The target was the ribonuclease P protein component.

Target sequence: MLAKKYRLAKEKDFKKIIASGRSFFSPSFRLRYLATNLDFSRLAVIVSAKISKKATVRNRLKRQMREIIRLNLKQIKPGYDILVYFKNQALGKDYHELEQEFISALKKLRLV

Starting nanobody, numbered sequentially along the chain: QVQLQESGGGLVQAGDSLRLSCTTSGSGLFLARMGWFRQAPGEEREFGASIFFDGDTDYADSVKGRFTISRDNAKNTVYLQMNSLKAEDTAVYYCAAISILDLVRRSDYKYWGQGTQVTVSS

Co-folded model of the target and the binder:
């Protein structure tokens, strides 16, 4: 489980990242990110109903990405709010594929 | 409470175009995703198109290439441009929305309009 302080969870913080953040596009997901004054980074994972009507499928994807985040958290550059939004192509990917894609995206953004 | 109101439905001929609009009002919830669904008589409601706050779109195969979804975040309005309409596009069209908080909490579309009838005659 990702510790609570590393979770992006408040509406006001979502409003800021949506209004002022930048996006990075990847095959399985989009990242939206915004620099903050915090000395740690916060993350949230979104899986829309269009990916699957089944909550069990959406919850599995959320758990996988949260675990990927948890295991790589020390490498993530501090001071960012990051929103991970899954796309349909994620359904065909296993944990390792999603992890490699996530880390590659962070490297391209210089967030690791 | 967020309220959704559709407009722009009507009777048209096959091959025509029609533009639907959906405006939001009420509470200051920020809507992460808005979409259009449709329901023909005797059928289940089916997904048509959706748009995320950053412009990402998705379409059902049955409408891809003919329908275009767009949104105006300043007006809290979503549009569905429907081109090359066919008789099988005849349905009640519903606007739907979900806030970013509800989307993070794994909720489906939470807010729905009352629907607008689109009838395509041959």
């Amino acid at each position: 489980m990702l510790a609570k302080k590393y979770r992006l969870a408040k509406e006001k913080d979502f409003k800021k990242i949506i209004a002022s953040g930048r996006s990075f596009f990847s095959p399985s997901f989009r990242l939206r990110y915004l620099a903050t004054n915090l000395d740690f980074s916060r993350l949230a994972v979104i899986v829309s109903a269009k990916i699957s009507k089944k909550a069990t499928v959406r919850n599995r994807l959320k758990r996988q990405m949260r675990e990927i985040i948890r295991l790589n958290l020390k490498q993530i550059k501090p001071g960012y709010d990051i929103l991970v939004y899954f796309k349909n192509q994620a359904l065909g990917k296993d944990y390792h594929e999603l992890e490699q894609e996530f880390i590659s995206a962070l490297k391209k953004l210089r967030l690791v | 409470q967020v309220q959704l109101q559709e407009s722009g439905g009507g009777l048209v001929q096959a091959g025509d175009s029609l533009r639907l609009s959906c405006t939001t009002s009420g509470s200051g919830l920020f809507l992460a995703r808005m979409g259009w669904f449709r329901q023909a008589p005797g059928e289940e409601r089916e997904f048509g198109a959706s748009i995320f706050f950053d412009g990402d779109t998705d379409y059902a195969d049955s409408v891809k290439g003919r329908f275009t979804i767009s949104r105006d975040n300043a007006k809290n309005t979503v549009y569905l441009q429907m081109n090359s309409l066919k008789a099988e596009d005849t349905a009640v069209y519903y606007c739907a929305a979900i806030s970013i908080l509800d989307l993070v909490r794994r909720s489906d579309y939470k807010y729905w309009g009352q629907g607008t009838q689109v009838t395509v005659s041959s």

All structures and binding effects described here came from computation, not experiment.

## Positions 50 and 103

With arginine in place of Ser50 in CDR2 and histidine in place of Leu103 in CDR3, the nanobody was predicted to bind much more weakly. Ser50 had made no stable contact, whereas Leu103 had rested against the target's Ile46 and Ser48. Polar histidine may have suited that surface poorly, but the complex could not be modelled reliably and neither mutation could be singled out. The starting sequence remained the working design.

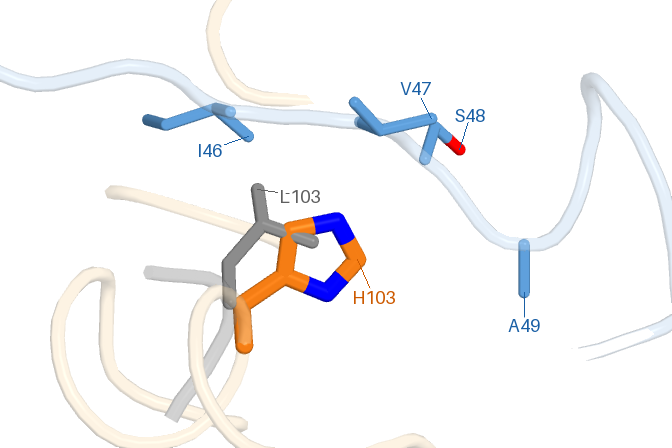
Histidine (orange) in place of Leu103 (gray), with target residues Ile46, Val47, Ser48 and Ala49 in blue. In every panel, a dashed line is a polar contact in that particular model; the text goes by what most predictions agree on, which may be fewer bonds.

## Positions 52 and 104

Leucine in place of Phe52 in CDR2, with isoleucine in place of Val104 in CDR3, left predicted affinity essentially unchanged. Like their predecessors, Leu52 touched the target's Tyr85 and Ile104 met its Phe14 and Ile46. Both mutations preserved hydrophobic character, and neither was kept.

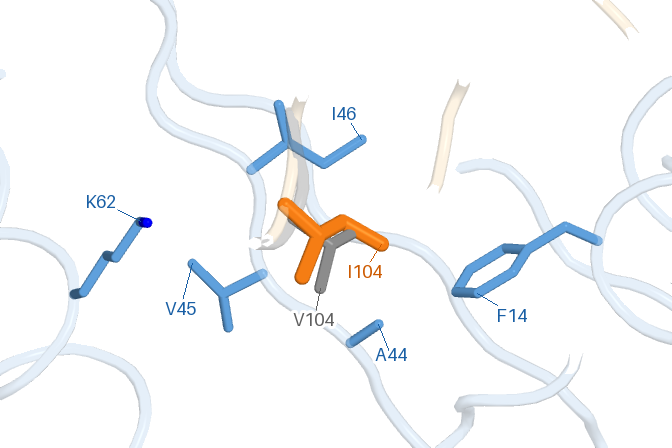
Isoleucine in place of Val104, near the target's Phe14, Ile46 and Lys62.

## Position 104

On its own, isoleucine in place of Val104 was computed to be neutral and was not adopted. Despite the extra carbon, the residue made the same contacts with the target's Phe14 and Ile46 and the same backbone hydrogen bond to its Lys62. This suggested that Leu52 in the previous mutant had also been roughly neutral.

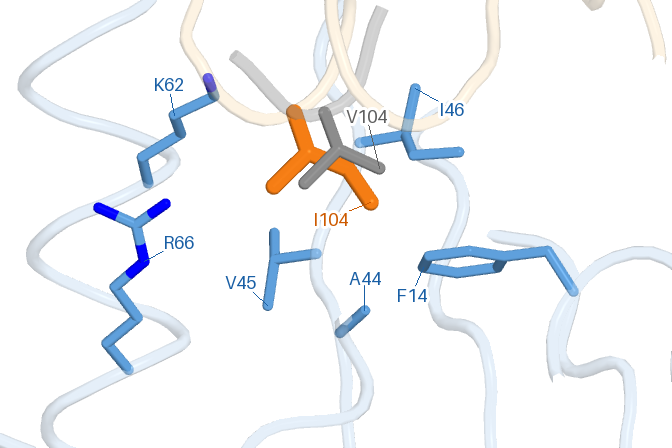
Isoleucine in place of Val104, with the target's Phe14, Ile46, Lys62 and Arg66.

## Positions 103 and 104

The modelled interface improved with methionine in place of Leu103 and isoleucine in place of Val104. Met103 retained leucine's contacts with the target's Ile46 and Ser48, while the Ile104 backbone added a hydrogen bond to target Arg66. The binder's Leu29, Arg33 and Phe53 also gained contacts with the target's Glu11, Ser48 and Tyr85, respectively. Since isoleucine alone had been neutral, flexible methionine probably helped the loop settle, perhaps jointly with Ile104. Both entered the working design.

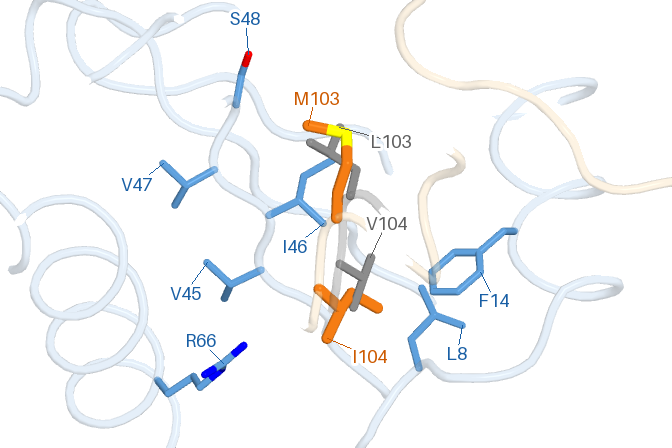
Methionine in place of Leu103 and isoleucine in place of Val104, with the target's Phe14, Ile46, Ser48 and Arg66.

## Positions 107 and 108

Glutamate in place of Ser107 and tyrosine in place of Asp108, both in CDR3, were computed to be unfavorable together. Ser107 had hydrogen-bonded to the target's Val47 backbone and Arg58, but the longer glutamate found no lasting partner. Tyr108 traded a marginal contact with target Arg58 for packing against Ala49, apparently too little compensation. The pair was dropped.

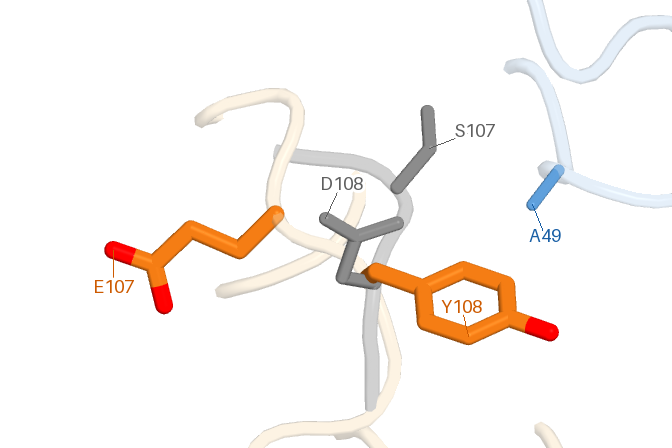
Glutamate in place of Ser107 and tyrosine in place of Asp108 near target Ala49, with the old binder overlaid on the new pose.

## Position 33

A mutant with glutamate in place of Arg33 in CDR1 was predicted to bind more tightly. Glu33 preserved the hydrogen bond to the target's Ser48 and added one to its Ala49 backbone. A carboxylate can accept a bond from a backbone NH, as arginine's side chain cannot, and negative charge may also have suited the nearby target Lys50. Some contacts elsewhere lapsed, but binder Asp54 gained a salt bridge to target Lys87. Glu33 was carried forward.

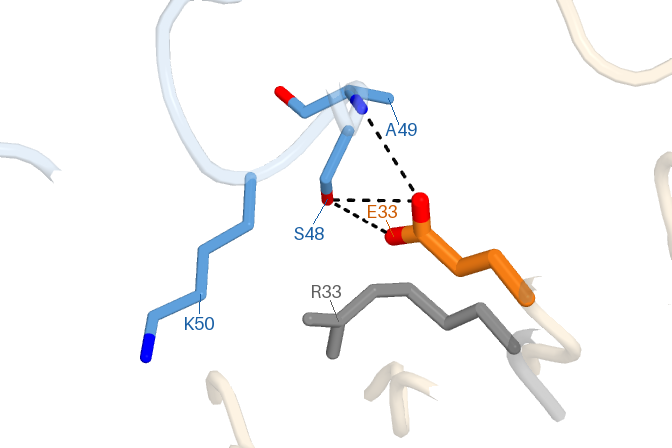
Glutamate in place of Arg33, beside the target's Ser48, Ala49 and Lys50.

## Position 104 revisited

Phenylalanine in place of Ile104 was expected to reduce affinity. Isoleucine had sat against the target's Phe14 and Ala44, with its backbone bonded to Arg66. The ring instead met target Ala9 and Phe14, and the binder shifted, loosening CDR1's hold on target Glu11 and Ile18. A site that accepted valine and isoleucine seemed too tight for phenylalanine, and Ile104 stayed.

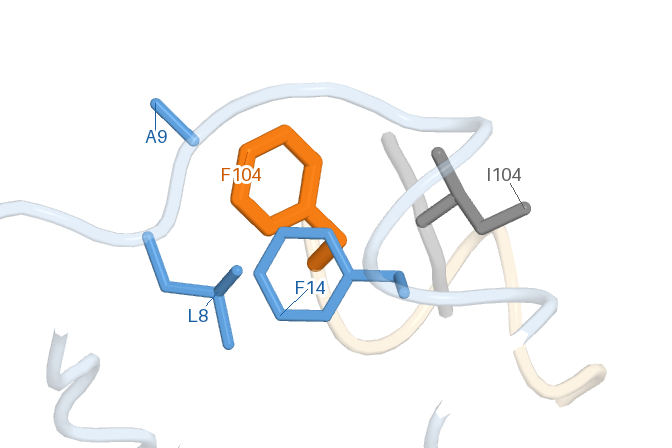
Phenylalanine in place of Ile104 near the target's Leu8, Ala9 and Phe14, with the old binder overlaid on the new pose.

## Positions 29 and 33

With phenylalanine in place of Leu29 and tyrosine in place of Glu33, the modelled interface deteriorated sharply. Leu29 had leaned on the target's Glu11, and Glu33 had bonded to its Ser48 and Ala49, whereas both new CDR1 rings only grazed the surface. Losing glutamate's hydrogen bonds plausibly contributed, though the mutations were not tested separately. Neither was retained.

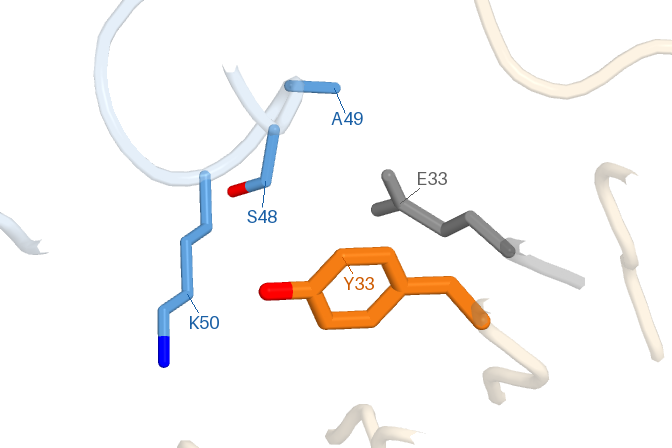
Tyrosine in place of Glu33, with the target's Ser48, Ala49 and Lys50.

## Positions 103 and 106

Lysine in place of Met103 plus glutamine in place of Arg106 was computed to be strongly unfavorable. Methionine had covered the target's Ile46, Val47 and Ser48; lysine packed against only Ile46, although it bonded to the Val47 backbone. Gln106 lost arginine's backbone hydrogen bond to target Lys62. Putting a charge against a partly nonpolar surface may have been costly, and the working design was unchanged.

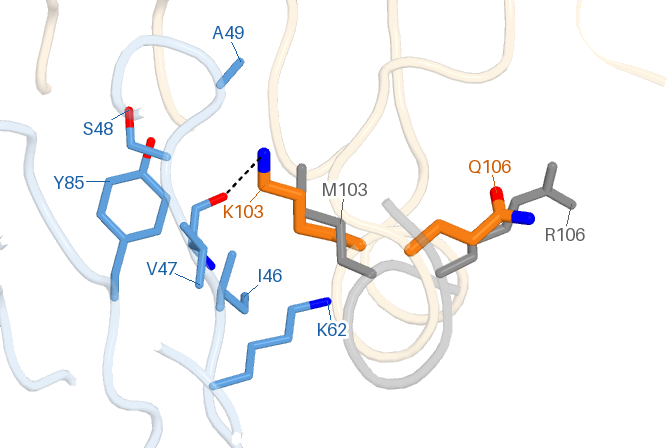
Lysine in place of Met103 and glutamine in place of Arg106, with the target's Ile46, Val47, Ser48 and Lys62.

## Position 28

Tyrosine in place of Gly28 in CDR1 gave a mutant predicted to bind more weakly. The glycine backbone had hydrogen-bonded to the target's Lys15. Tyrosine made no persistent contact, and its neighbors Leu29 and Phe30 lost interactions with target Glu11. Glycine, which was kept, may have allowed a loop shape that tyrosine disfavored.

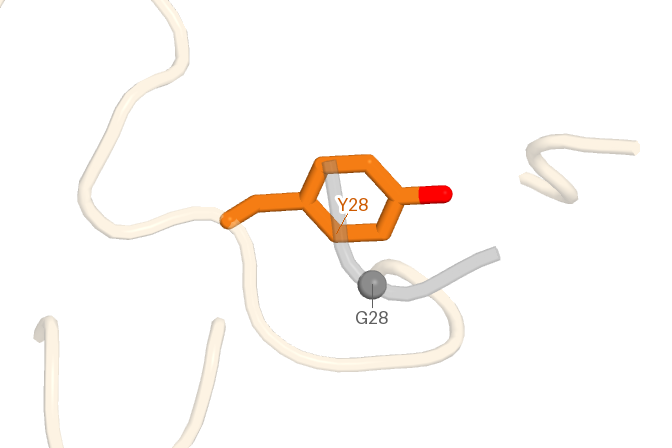
Tyrosine in place of Gly28, with the old binder overlaid on the new pose and no target residue near enough to show.

## Positions 56 and 107

Lysine in place of Asp56 in CDR2 and aspartate in place of Ser107 were expected to reduce affinity greatly. Asp56 had formed salt bridges with the target's Lys50 and Lys87, whereas Lys56 lay against its Phe25 and Arg30. Asp107 exchanged serine's contacts with target Ala55 and Asn59 for interactions that included salt bridges to Arg58 and Lys62. The charge reversal at 56 probably outweighed those gains, and both mutations were discarded.

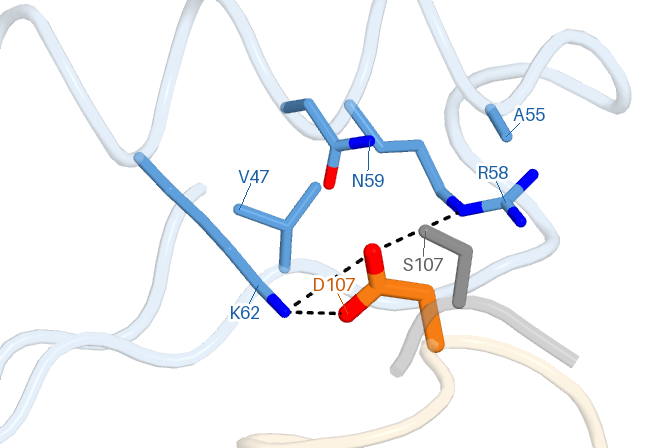
Aspartate in place of Ser107, among the target's Ala55, Arg58, Asn59 and Lys62.

## Positions 52 and 54

With aspartate in place of Phe52 and threonine in place of Asp54, the modelled interface deteriorated markedly. Phe52 had packed against the target's Ser48 and Tyr85; aspartate hydrogen-bonded to Tyr85 but no longer reached Ser48. Thr54 touched target Arg30, giving up aspartate's bonds to Tyr85 and Lys87. Lost nonpolar surface and a lost salt bridge could both have mattered. The mutant was set aside.

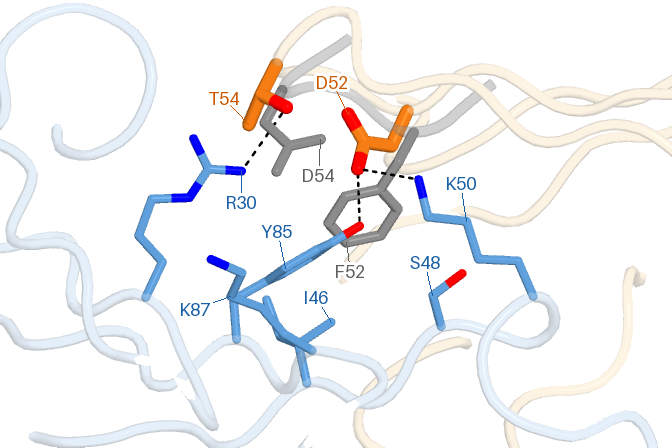
Aspartate in place of Phe52 and threonine in place of Asp54, with the target's Arg30, Ser48, Tyr85 and Lys87.

## Positions 56 and 58

Glycine in place of Asp56, combined with tyrosine in place of Asp58, was computed to be unfavorable. Tyr58 maintained contact with the target's Lys50, but glycine could not replace the salt bridges to Lys50 and Lys87, and binder Asp54 lost its bonds to target Tyr85 and Lys87 too. This again suggested that the basic patch favored an acidic CDR2. Both aspartates stayed.

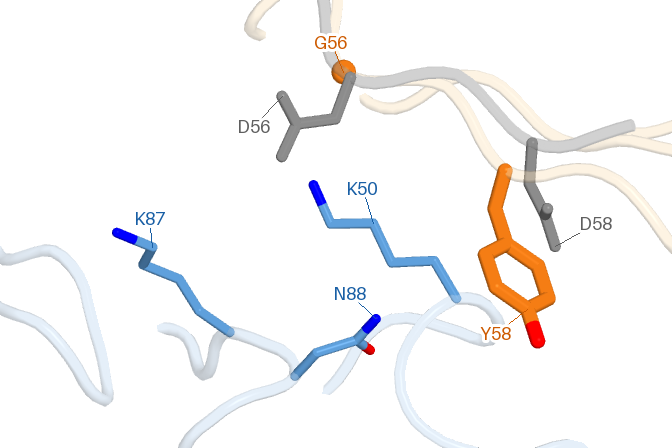
Glycine in place of Asp56 and tyrosine in place of Asp58, near the target's Lys50, Lys87 and Asn88.

## Positions 101 and 106

Asparagine in place of Leu101 and aspartate in place of Arg106, both in CDR3, were expected to enhance affinity. Where leucine had touched the target's Phe14, the asparagine amide hydrogen-bonded to its Glu11 and Ala9 backbone. The backbone bond from position 106 moved from target Lys62 to Arg58, and binder Arg105 took over at Lys62. Either the new polar bonds or reduced repulsion from this basic helix could explain the gain. Both mutations joined the working design.

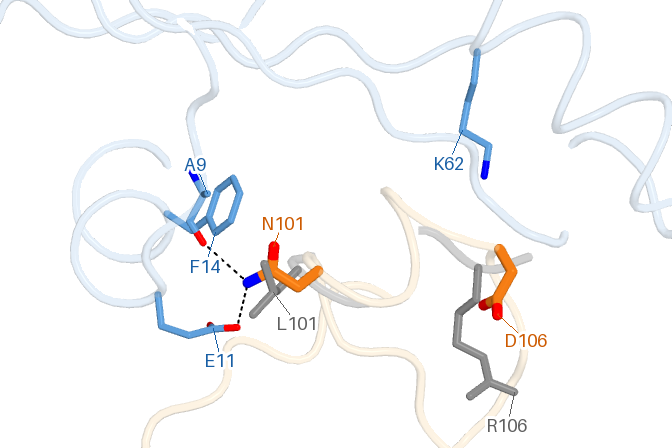
Asparagine in place of Leu101 and aspartate in place of Arg106, with the target's Ala9, Glu11, Phe14 and Lys62.

## Position 53

With tryptophan in place of Phe53 in CDR2, the nanobody was predicted to bind more weakly. Phenylalanine had spanned the target's Ile18 and Tyr85, while tryptophan held only Ile18. New salt bridges formed to target Arg30, but binder Glu33, Phe52 and Asp54 lost contacts, suggesting that the larger ring disturbed its neighbors. Phe53 was retained.

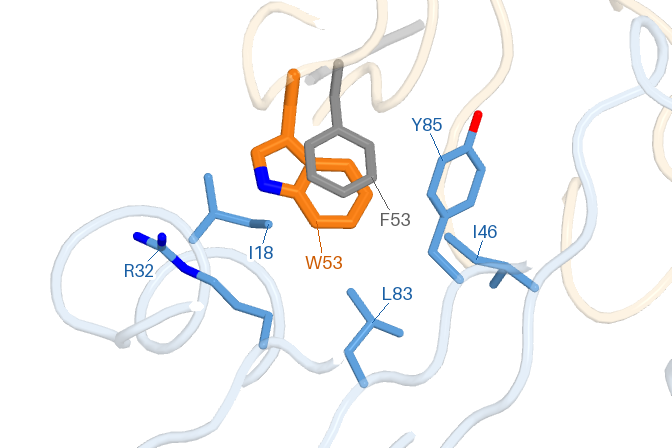
Tryptophan in place of Phe53, with the target's Ile18, Arg32 and Tyr85.

## Position 30

Leucine in place of Phe30 in CDR1 was computed to be highly unfavorable and was not kept. Phe30 had rested on the target's Ile18 and made a backbone bond to its Glu11. Leucine touched target Phe14, Lys15 and Ile18, but that bond disappeared and the binder moved, losing contacts at Leu29, Glu33 and Phe52. The ring may have helped set the binder's orientation.

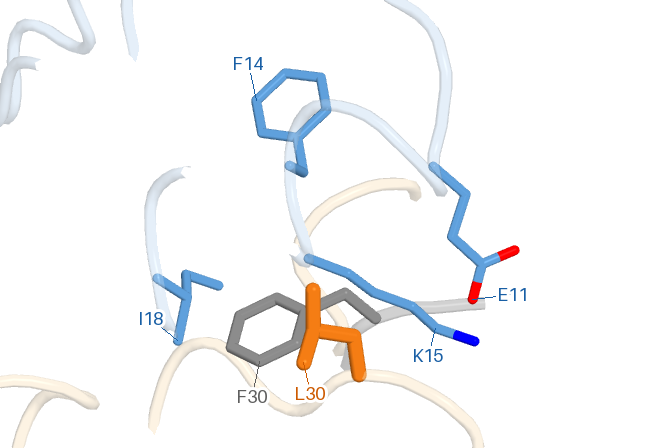
Leucine in place of Phe30, with the target's Glu11, Phe14, Lys15 and Ile18.

## What the predictions favored

The best design carried Glu33, Asn101, Met103, Ile104 and Asp106. Its interface was modelled with confidence, and it was predicted to bind much more tightly than the starting nanobody.

Final sequence: QVQLQESGGGLVQAGDSLRLSCTTSGSGLFLAEMGWFRQAPGEEREFGASIFFDGDTDYADSVKGRFTISRDNAKNTVYLQMNSLKAEDTAVYYCAAISINDMIRDSDYKYWGQGTQVTVSS

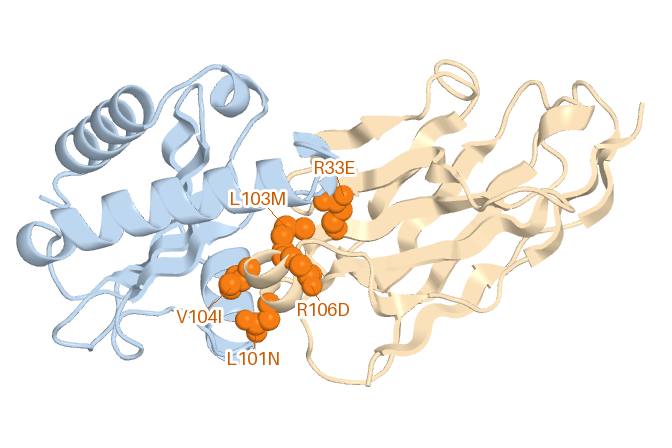
The final complex, with the target pale blue, the binder pale orange and the mutated side chains as orange spheres.

The predictions favored a closely fitted hydrophobic center. The binder's Ile100, Met103 and Ile104 supplied nonpolar, nonaromatic side chains around the target's Phe14 and Ile46, while binder Phe30, Phe52 and Phe53 covered target Ile18 and Tyr85. Around that center, they favored hydrogen-bonding side chains able to reach the target's backbone, namely Glu33, Asn101 and Ser107. Acidic residues suited the basic rim, with binder Asp54, Asp56 and Asp58 facing target lysines, and Asp106 and Asp108 near target Arg58.

The predictions argued against aromatic bulk at binder positions 28 and 104, a larger ring at 53 and loss of the ring at 30. Less certainly, because the mutations came in pairs, they also disfavored polar or basic residues at 103 and removal of the acidic side chains at 33, 54 and 56.